Q: The starting design is a 93-residue minibinder against an OsmC family protein from Eubacteriales Family XIII. Incertae Sedis.

Target: MISTFNAKVSRLSDGLQVEAQSRGFKVLMDEPVEGGGTDKGMNPVELLLSSYGGCLTILAAMMAPGYQVELEECFAELEGDLDLDEGSEYNGFQEIRVTFHVKSSSPEENVKNLVQGIEAGCPIGNTLKGKVNIKFNDIVFE

Starting design: DDVEDYEYIVKILYFDKEGNAEHLFNFVEGYVKMLNDLGYDVLLDYDYDEEEKILYAEVGFNAEDVMEGFLFYLYIFLYTAGIENVEVSVKVN

The two are predicted to dock like this:
């Protein structure tokens, strides 16, 4: 079954503030002041990491019963490295690092199996690890 | 109540060669419980044939988008847990 997800992302002003929306929900993106923004929202790099962490954390909650895990606390910390120096050959993420924090009375082996499963099955993580076909359609001139 | 009274019925048939019936059932039951705790009207009916090692489960829904959310996470669970030999179908009443 193929499901289609949508987002609309719009520039809000002459500055760097951008608003994303989907299903009536809104997220503001911006840059820090030293980067020419107003520091009023996460930037796109931070939001991508947050989206990946969100996928992992939601899956942990949803999958836990199937792994016989009772989750008392769960959160993820994420770091990502970019090389943006002049002359860089590649400006995508060099590495993304994920640290899961779990509090559970369930057996540690069950928790390990759960975390391995969500790492392997996370759609966002698999998109980041693989190659997705990106198609730019024709420009619509308003 | 009877799943046949619902507008959509997800039918799950699992031939339990690897001993994963309990894991699959726990996922389905946990998901259905979560939905009902949120105020949705979702019904789980199931049976397990001990001799043939076959899990049969039916989940009744009255909202298509709620059923589609269930299917989305079911397929993720099957993928993450490495569970094969599962037949999933939808009956529209």
């Amino acid at each position: 079954m193929i499901s289609t997800f949508n987002a609309k992302v719009s520039r809000l002003s002459d500055g760097l503030q951008v608003e994303a929306q989907s299903r009536g929900f809104k997220v503001l993106m911006d840059e820090p002041v030293e980067g020419g923004g107003t520091d009023k929202g996460m930037n796109p790099v931070e939001l991508l990491l947050s989206s990946y962490g969100g996928c992992l954390t939601i899956l942990a909650a949803m999958m836990a019963p199937g792994y016989q895990v009772e989750l008392e606390e769960c959160f993820a910390e994420l770091e990502g490295d970019l090389d943006l120096d002049e002359g860089s050959e590649y400006n995508g993420f060099q590495e993304i690092r994920v640290t899961f924090h779990v509090k559970s009375s369930s057996p540690e082996e069950n928790v390990k199996n759960l975390v391995q499963g969500i790492e392997a099955g996370c759609p966002i993580g698999n998109t980041l690890k693989g190659k997705v076909n990106i198609k730019f359609n024709d420009i619509v001139f308003e | 109540d009877d799943v046949e009274d619902y507008e959509y019925i997800v039918k799950i048939l699992y031939f339990d060669k690897e001993g994963n019936a309990e894991h699959l059932f726990n996922f389905v039951e946990g998901y259905v419980k979560m939905l009902n705790d949120l105020g949705y009207d979702v019904l789980l009916d199931y049976d397990y044939d001990e001799e043939e090692k076959i899990l049969y489960a039916e989940v009744g829904f009255n909202a298509e988008d709620v059923m589609e959310g269930f299917l989305f996470y079911l397929y993720i669970f099957l993928y993450t847990a490495g569970i094969e030999n599962v037949e999933v179908s939808v009956k529209v009443n």

How does it sit on the target?

A: The structures and binding effects described here are computed predictions, not experimental results. The binder presents two helices. On helix 1, E22 hydrogen-bonds to target Q68 and H23 to the backbone of target G66, while F27 rests on target M63, and Y31 and M34 on target M62. On helix 2, Y73, I76 and F77 cover a largely nonpolar patch that includes target L59, M62, M63, Y67 and P123. Binder F72 meets target F5, Y79 lies against target G121, and T80 hydrogen-bonds to target Y67.

Q: What does Y31M+T80G do?

A: Predicted affinity increases, and this becomes the working design. M31 keeps the contact with target M62. G80 gives up threonine's hydrogen bonds to target Y67 and its packing on G117 and G121, while binder H23 settles against target G66 and Y67. Less bulk may let the helices seat better, though neither substitution is tested alone.

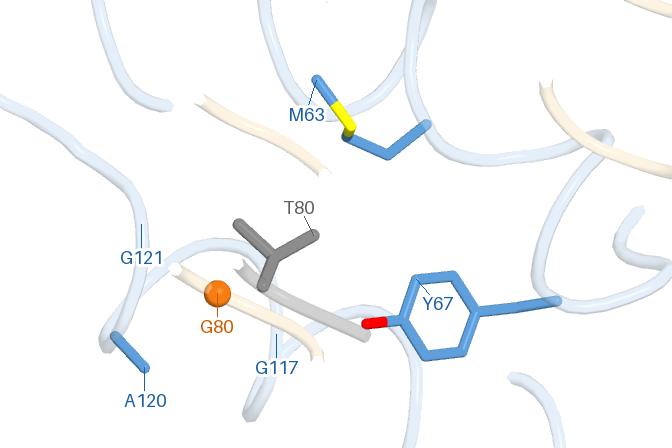
T80G near target Y67, G117 and G121, with the old side chain gray, the new one orange and target residues blue. These views use one predicted model apiece and draw its polar contacts as dashes; the discussion ignores those that don't recur across predictions.

Q: And F27G+Y79L?

A: Again predicted affinity increases, so both are carried forward. L79 packs against target G121, which the tyrosine was by now only grazing, but position 27 loses its contact with target M63. The leucine's fit may outweigh that loss.

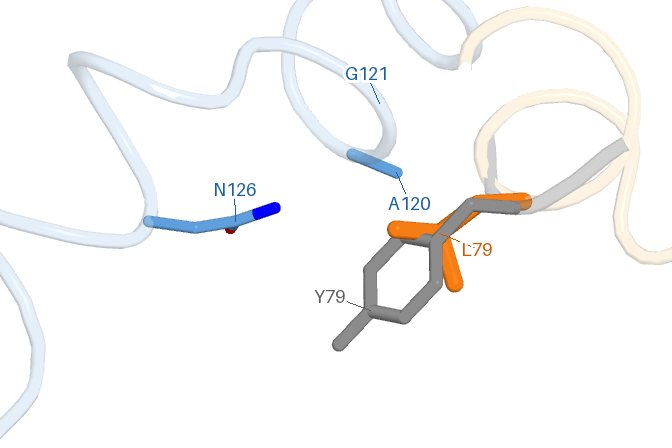
Y79L beside target A120, G121 and N126.

Q: What about G27L+G30F on helix 1?

A: Predicted affinity is about the same, and the working design stays. L27 reaches target M63 and F30 covers target M62 and P65, but binder H23 and N26 lose their packing on target Y67 and G66, respectively. The gains and losses may cancel.

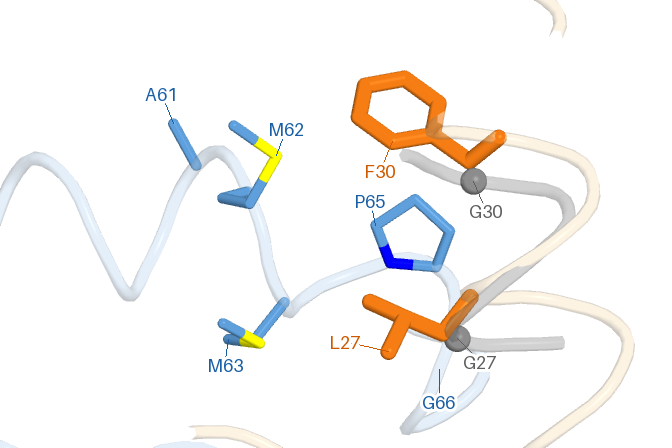
G27L+G30F with target M62, M63 and P65.

Q: How does F77I+G80S fare?

A: Predicted affinity decreases sharply. F77 lies against target M63 and Y67, whereas isoleucine hardly reaches M63. S80 meets target G117, but binder Y73 and I76 lose target M63, and L79 loses target G121, suggesting that much of helix 2 sits less snugly.

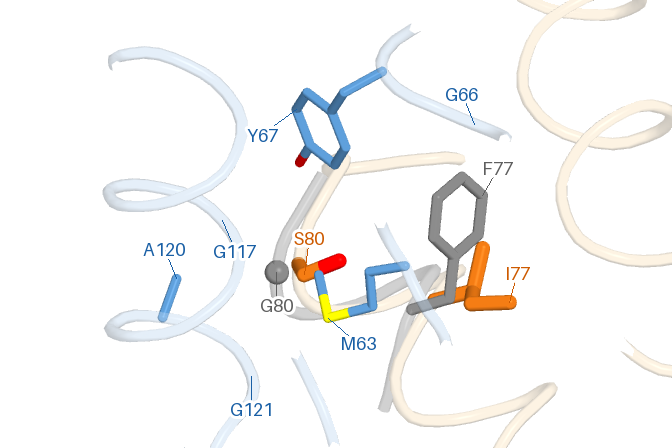
F77I+G80S among target M63, Y67 and G117.

Q: What happens with A81F?

A: Predicted affinity increases, and F81 joins the working design. Alanine only brushes target Y67, while phenylalanine packs against it and adds a hydrogen bond from its backbone. Nearby, binder H23 shifts from target Y67 to Q68, and M31 gains target M63. This substitution stands alone, so the gain is its own, plausibly from covering the tyrosine with a broad nonpolar ring.

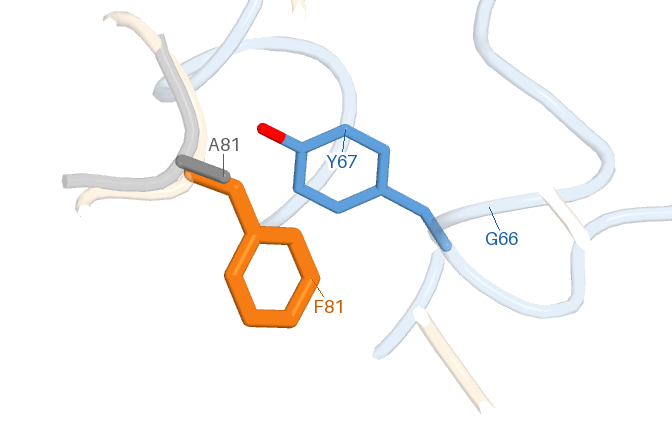
A81F next to target G66 and Y67.

Q: And Y73V+F77S?

A: There is a large decrease in predicted affinity. The binder's two rings span target L59, M62, M63, G66 and Y67. With the smaller side chains the binder has no reliable placement, perhaps because too little remains to cover that patch.

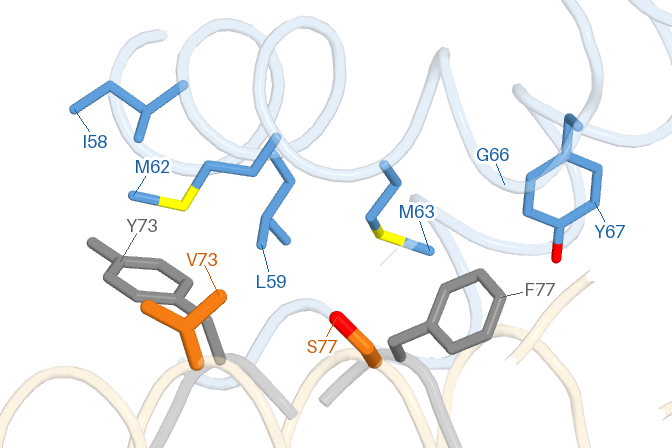
Y73V+F77S with target L59, M62, M63 and Y67.

Q: What about Y73M+F77I at the same positions?

A: Predicted affinity again decreases steeply, and the binding geometry is too uncertain to assign new contacts. Both replacements are hydrophobic, so greasiness alone seems insufficient here. The size and flat shape of the rings probably matter.

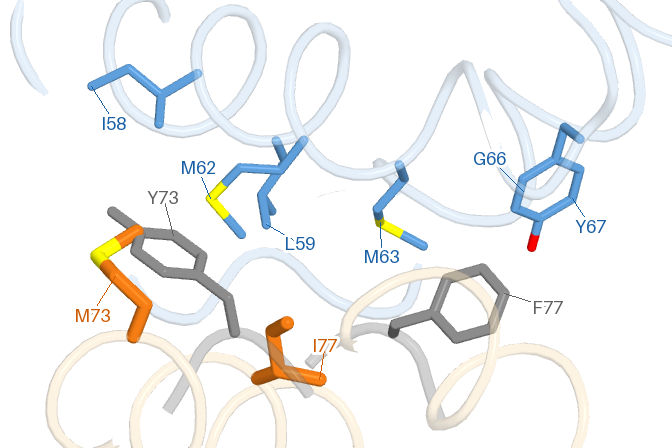
Y73M+F77I with target L59, M62, M63 and Y67.

Q: What comes of E68Q+L79N+F81L?

A: Predicted affinity decreases greatly. The binder's new glutamine packs against target M1, but polar N79 only skims target G121, where leucine was seated. L81 still touches target Y67 without the backbone hydrogen bond, and binder H23 loses its bond to target G66. The cost cannot be assigned to one substitution.

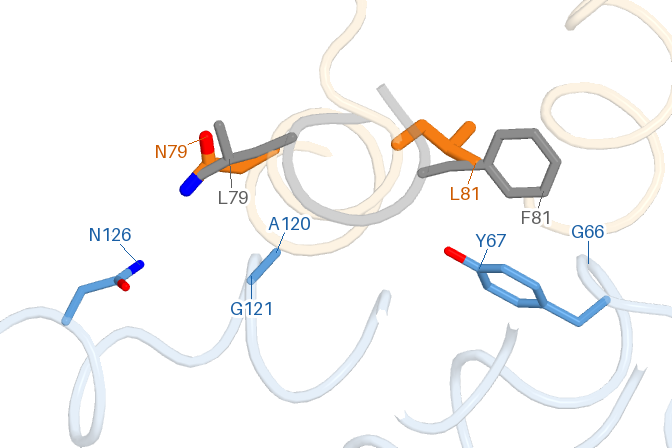
L79N+F81L near target Y67, A120 and G121.

Q: How about F25L+G27F+G30A?

A: This variant increases predicted affinity and becomes the working design. Phenylalanine returns to position 27 and to target M63, and A30 rests on target P65, where the two glycines offered little contact. Binder M31 lets go of target M63, and position 25 has no stable target contact either way. Both the added packing and the replacement of flexible glycines in a helix could contribute.

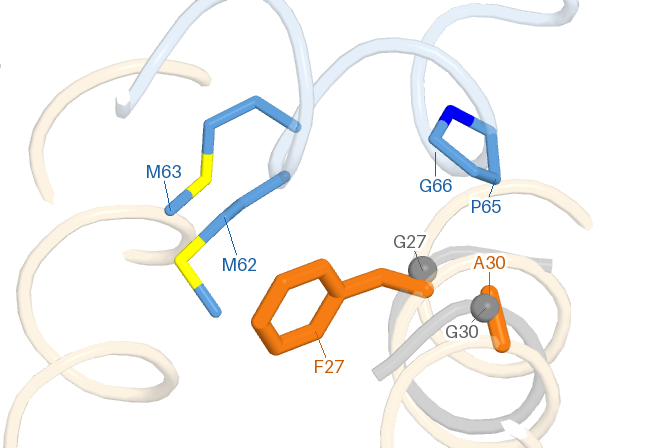
G27F+G30A beside target M63 and P65.

Q: What does F27R do?

A: Predicted affinity decreases sharply, and the binder can no longer be placed with confidence. The ring's partner is target M63, whose nonpolar side chain is probably a poor match for a long, charged arginine.

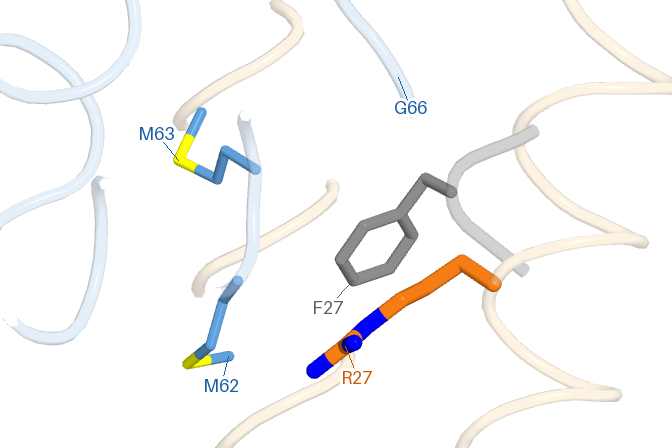
F27R with target M62, M63 and G66.

Q: And H23N+L79Y+F81P?

A: The result is a large decrease in predicted affinity. N23 hydrogen-bonds to target Q68 in place of the G66 backbone, and Y79 leans on target A120 instead of G121. P81 loses the hydrogen bond and most of the contact with target Y67. Proline also tends to disrupt helices, making it a likely but unproven cause.

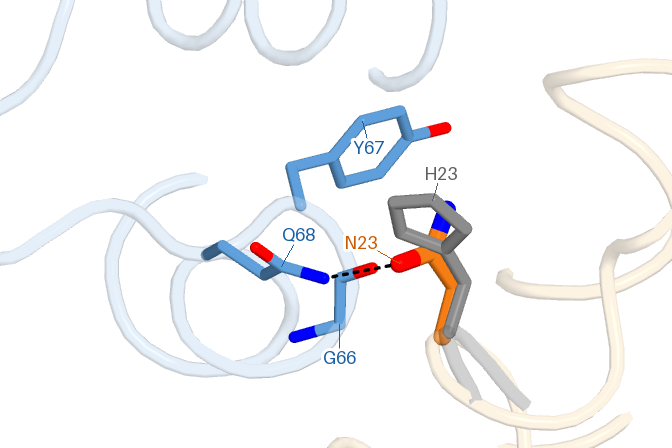
H23N beside target G66, Y67 and Q68.

Q: What about M34W+Y73I+F77S?

A: Predicted affinity decreases heavily, with no dependable bound arrangement. Binder M34 normally lies on target M62, but tryptophan's effect there cannot be separated from the removal of both rings at 73 and 77, which fares as badly in earlier variants.

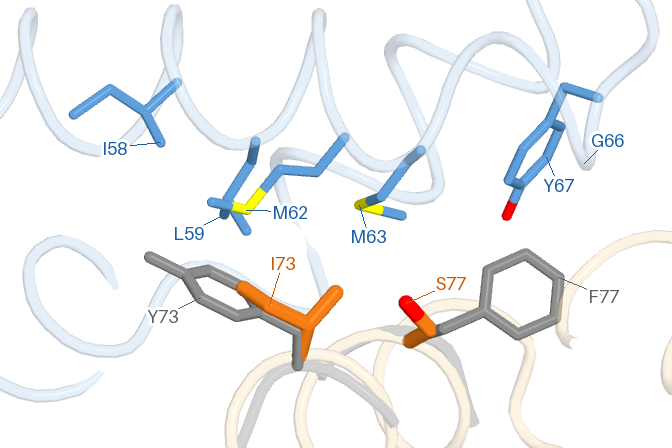
Y73I+F77S with target L59, M62, M63 and Y67.

Q: How does F27H+E68W+F81R compare?

A: Predicted affinity decreases. H27, W68 and R81 keep the same target partners, M63, M1 and Y67, so the contacts do not explain it. Possibly the more polar side chains at 27 and 81 gain less from burial than phenylalanine does.

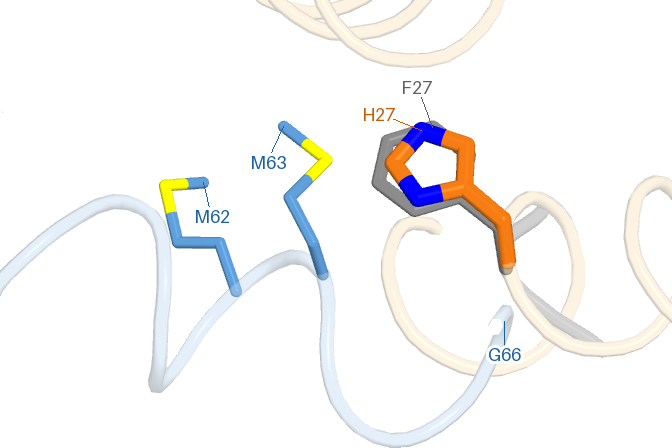
F27H near target M62, M63 and G66.

Q: And Y73E alone?

A: It decreases predicted affinity. Tyrosine reaches target L59, M62 and M63, while glutamate retains only M62. The likely cost is lost nonpolar coverage, along with a charge placed beside a hydrophobic patch.

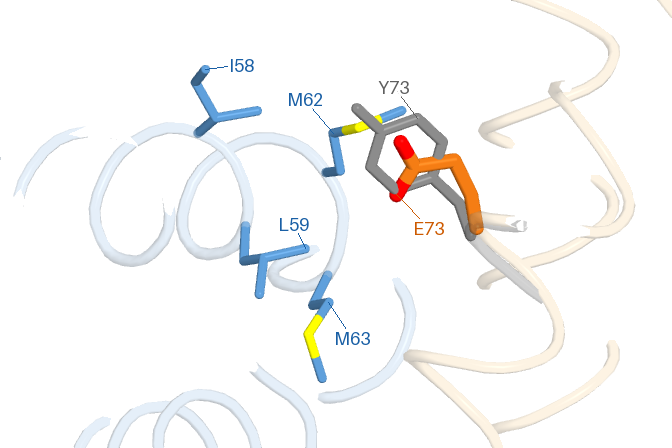
Y73E facing target L59, M62 and M63.

Q: What happens with N26D+M34R+L79R?

A: Predicted affinity is essentially unchanged, so the variant is not adopted. Binder D26 and E22 gain hydrogen bonds to target Q68. R34 and R79 preserve the packing on target M62 and G121, perhaps through the hydrocarbon part of their side chains, with the charges left in water.

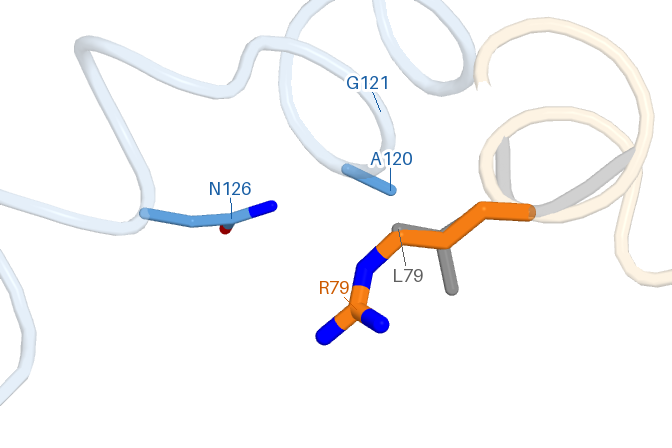
L79R beside target A120, G121 and N126.

Q: What is the effect of I76L?

A: Predicted affinity decreases. Isoleucine nestles among target L59, M63, G121 and P123, but leucine keeps only P123, and binder Y73 loses target M63 as well. The two side chains are isomers, which suggests that where the branch falls determines the fit.

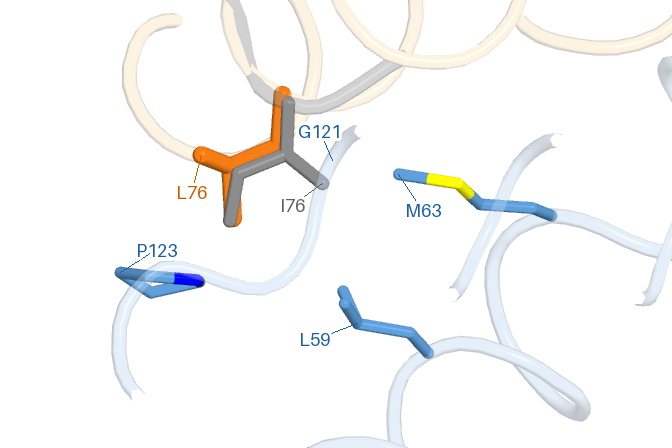
I76L among target L59, M63, G121 and P123.

Q: And H23N+N26D?

A: Predicted affinity holds roughly steady, and the working design is kept. N23 preserves the hydrogen bond to the target G66 backbone but drops histidine's packing on target Q68, to which D26 now hydrogen-bonds. This polar edge seems to accept more than one arrangement.

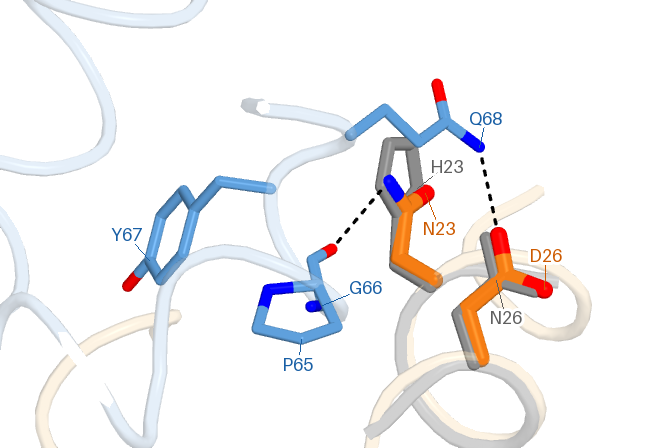
H23N+N26D near target G66 and Q68.

Q: What about E68I+F77Y?

A: Predicted affinity decreases by a wide margin. I68 leaves target M1 and only grazes target S3. Y77 scarcely reaches target M63 and Y67, and binder Y73 and I76 also lose M63. The added hydroxyl may not fit where phenylalanine sits, although the substitution at 68 could share the cost.

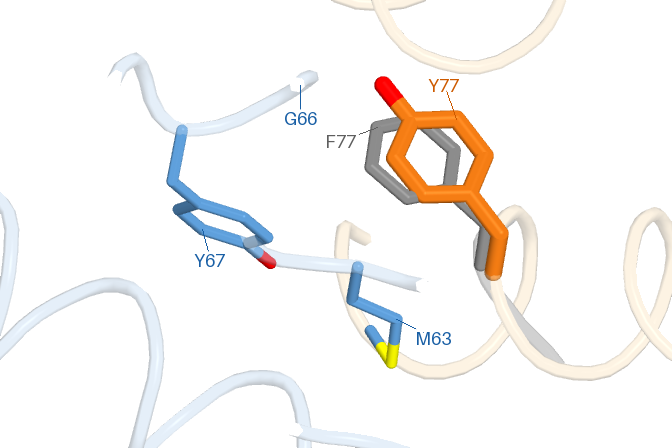
F77Y with target M63, G66 and Y67.

Q: Which design comes out best overall?

A: It is the working design carrying F25L+G30A+Y31M+Y79L+T80G+A81F, with F27 as it is at the start. Its predicted affinity is far above the starting design's, and its interface is modelled with confidence.

Final design: DDVEDYEYIVKILYFDKEGNAEHLLNFVEAMVKMLNDLGYDVLLDYDYDEEEKILYAEVGFNAEDVMEGFLFYLYIFLLGFGIENVEVSVKVN

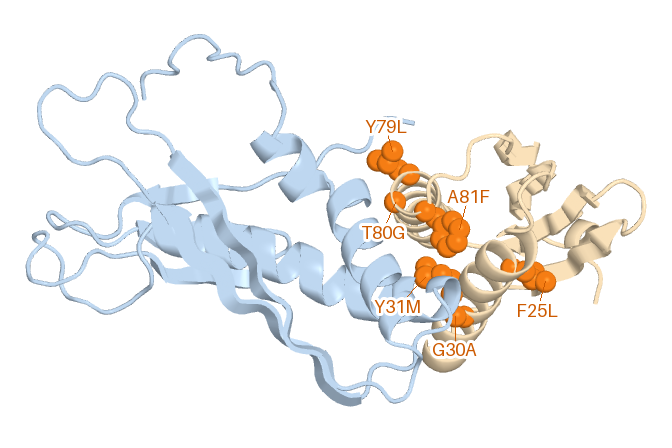
The whole final complex, with the target pale blue, the binder pale orange and side chains that differ from the start as orange spheres.

Q: What does this target want from a binder?

A: The predictions favor close nonpolar coverage of target L59, M62, M63 and Y67. On the binder, that means aromatic rings at Y73, F77 and F81, isoleucine at 76, and phenylalanine at 27, although a design with glycine there still docks. Methionines at 31 and 34 meet target M62, while small A30 and G80 lie by target P65 and Y67, though their separate contributions are unresolved.

At the edges, the predictions allow histidine or asparagine at binder 23 to bond with the target G66 backbone, and tolerate arginine at 34 and 79 alongside D26. Extra hydrogen bonds to target Q68 bring no evident gain. The predictions disfavor arginine at 27, glutamate at 73 and leucine at 76, as well as every combination tried that replaces Y73, F77 or F81.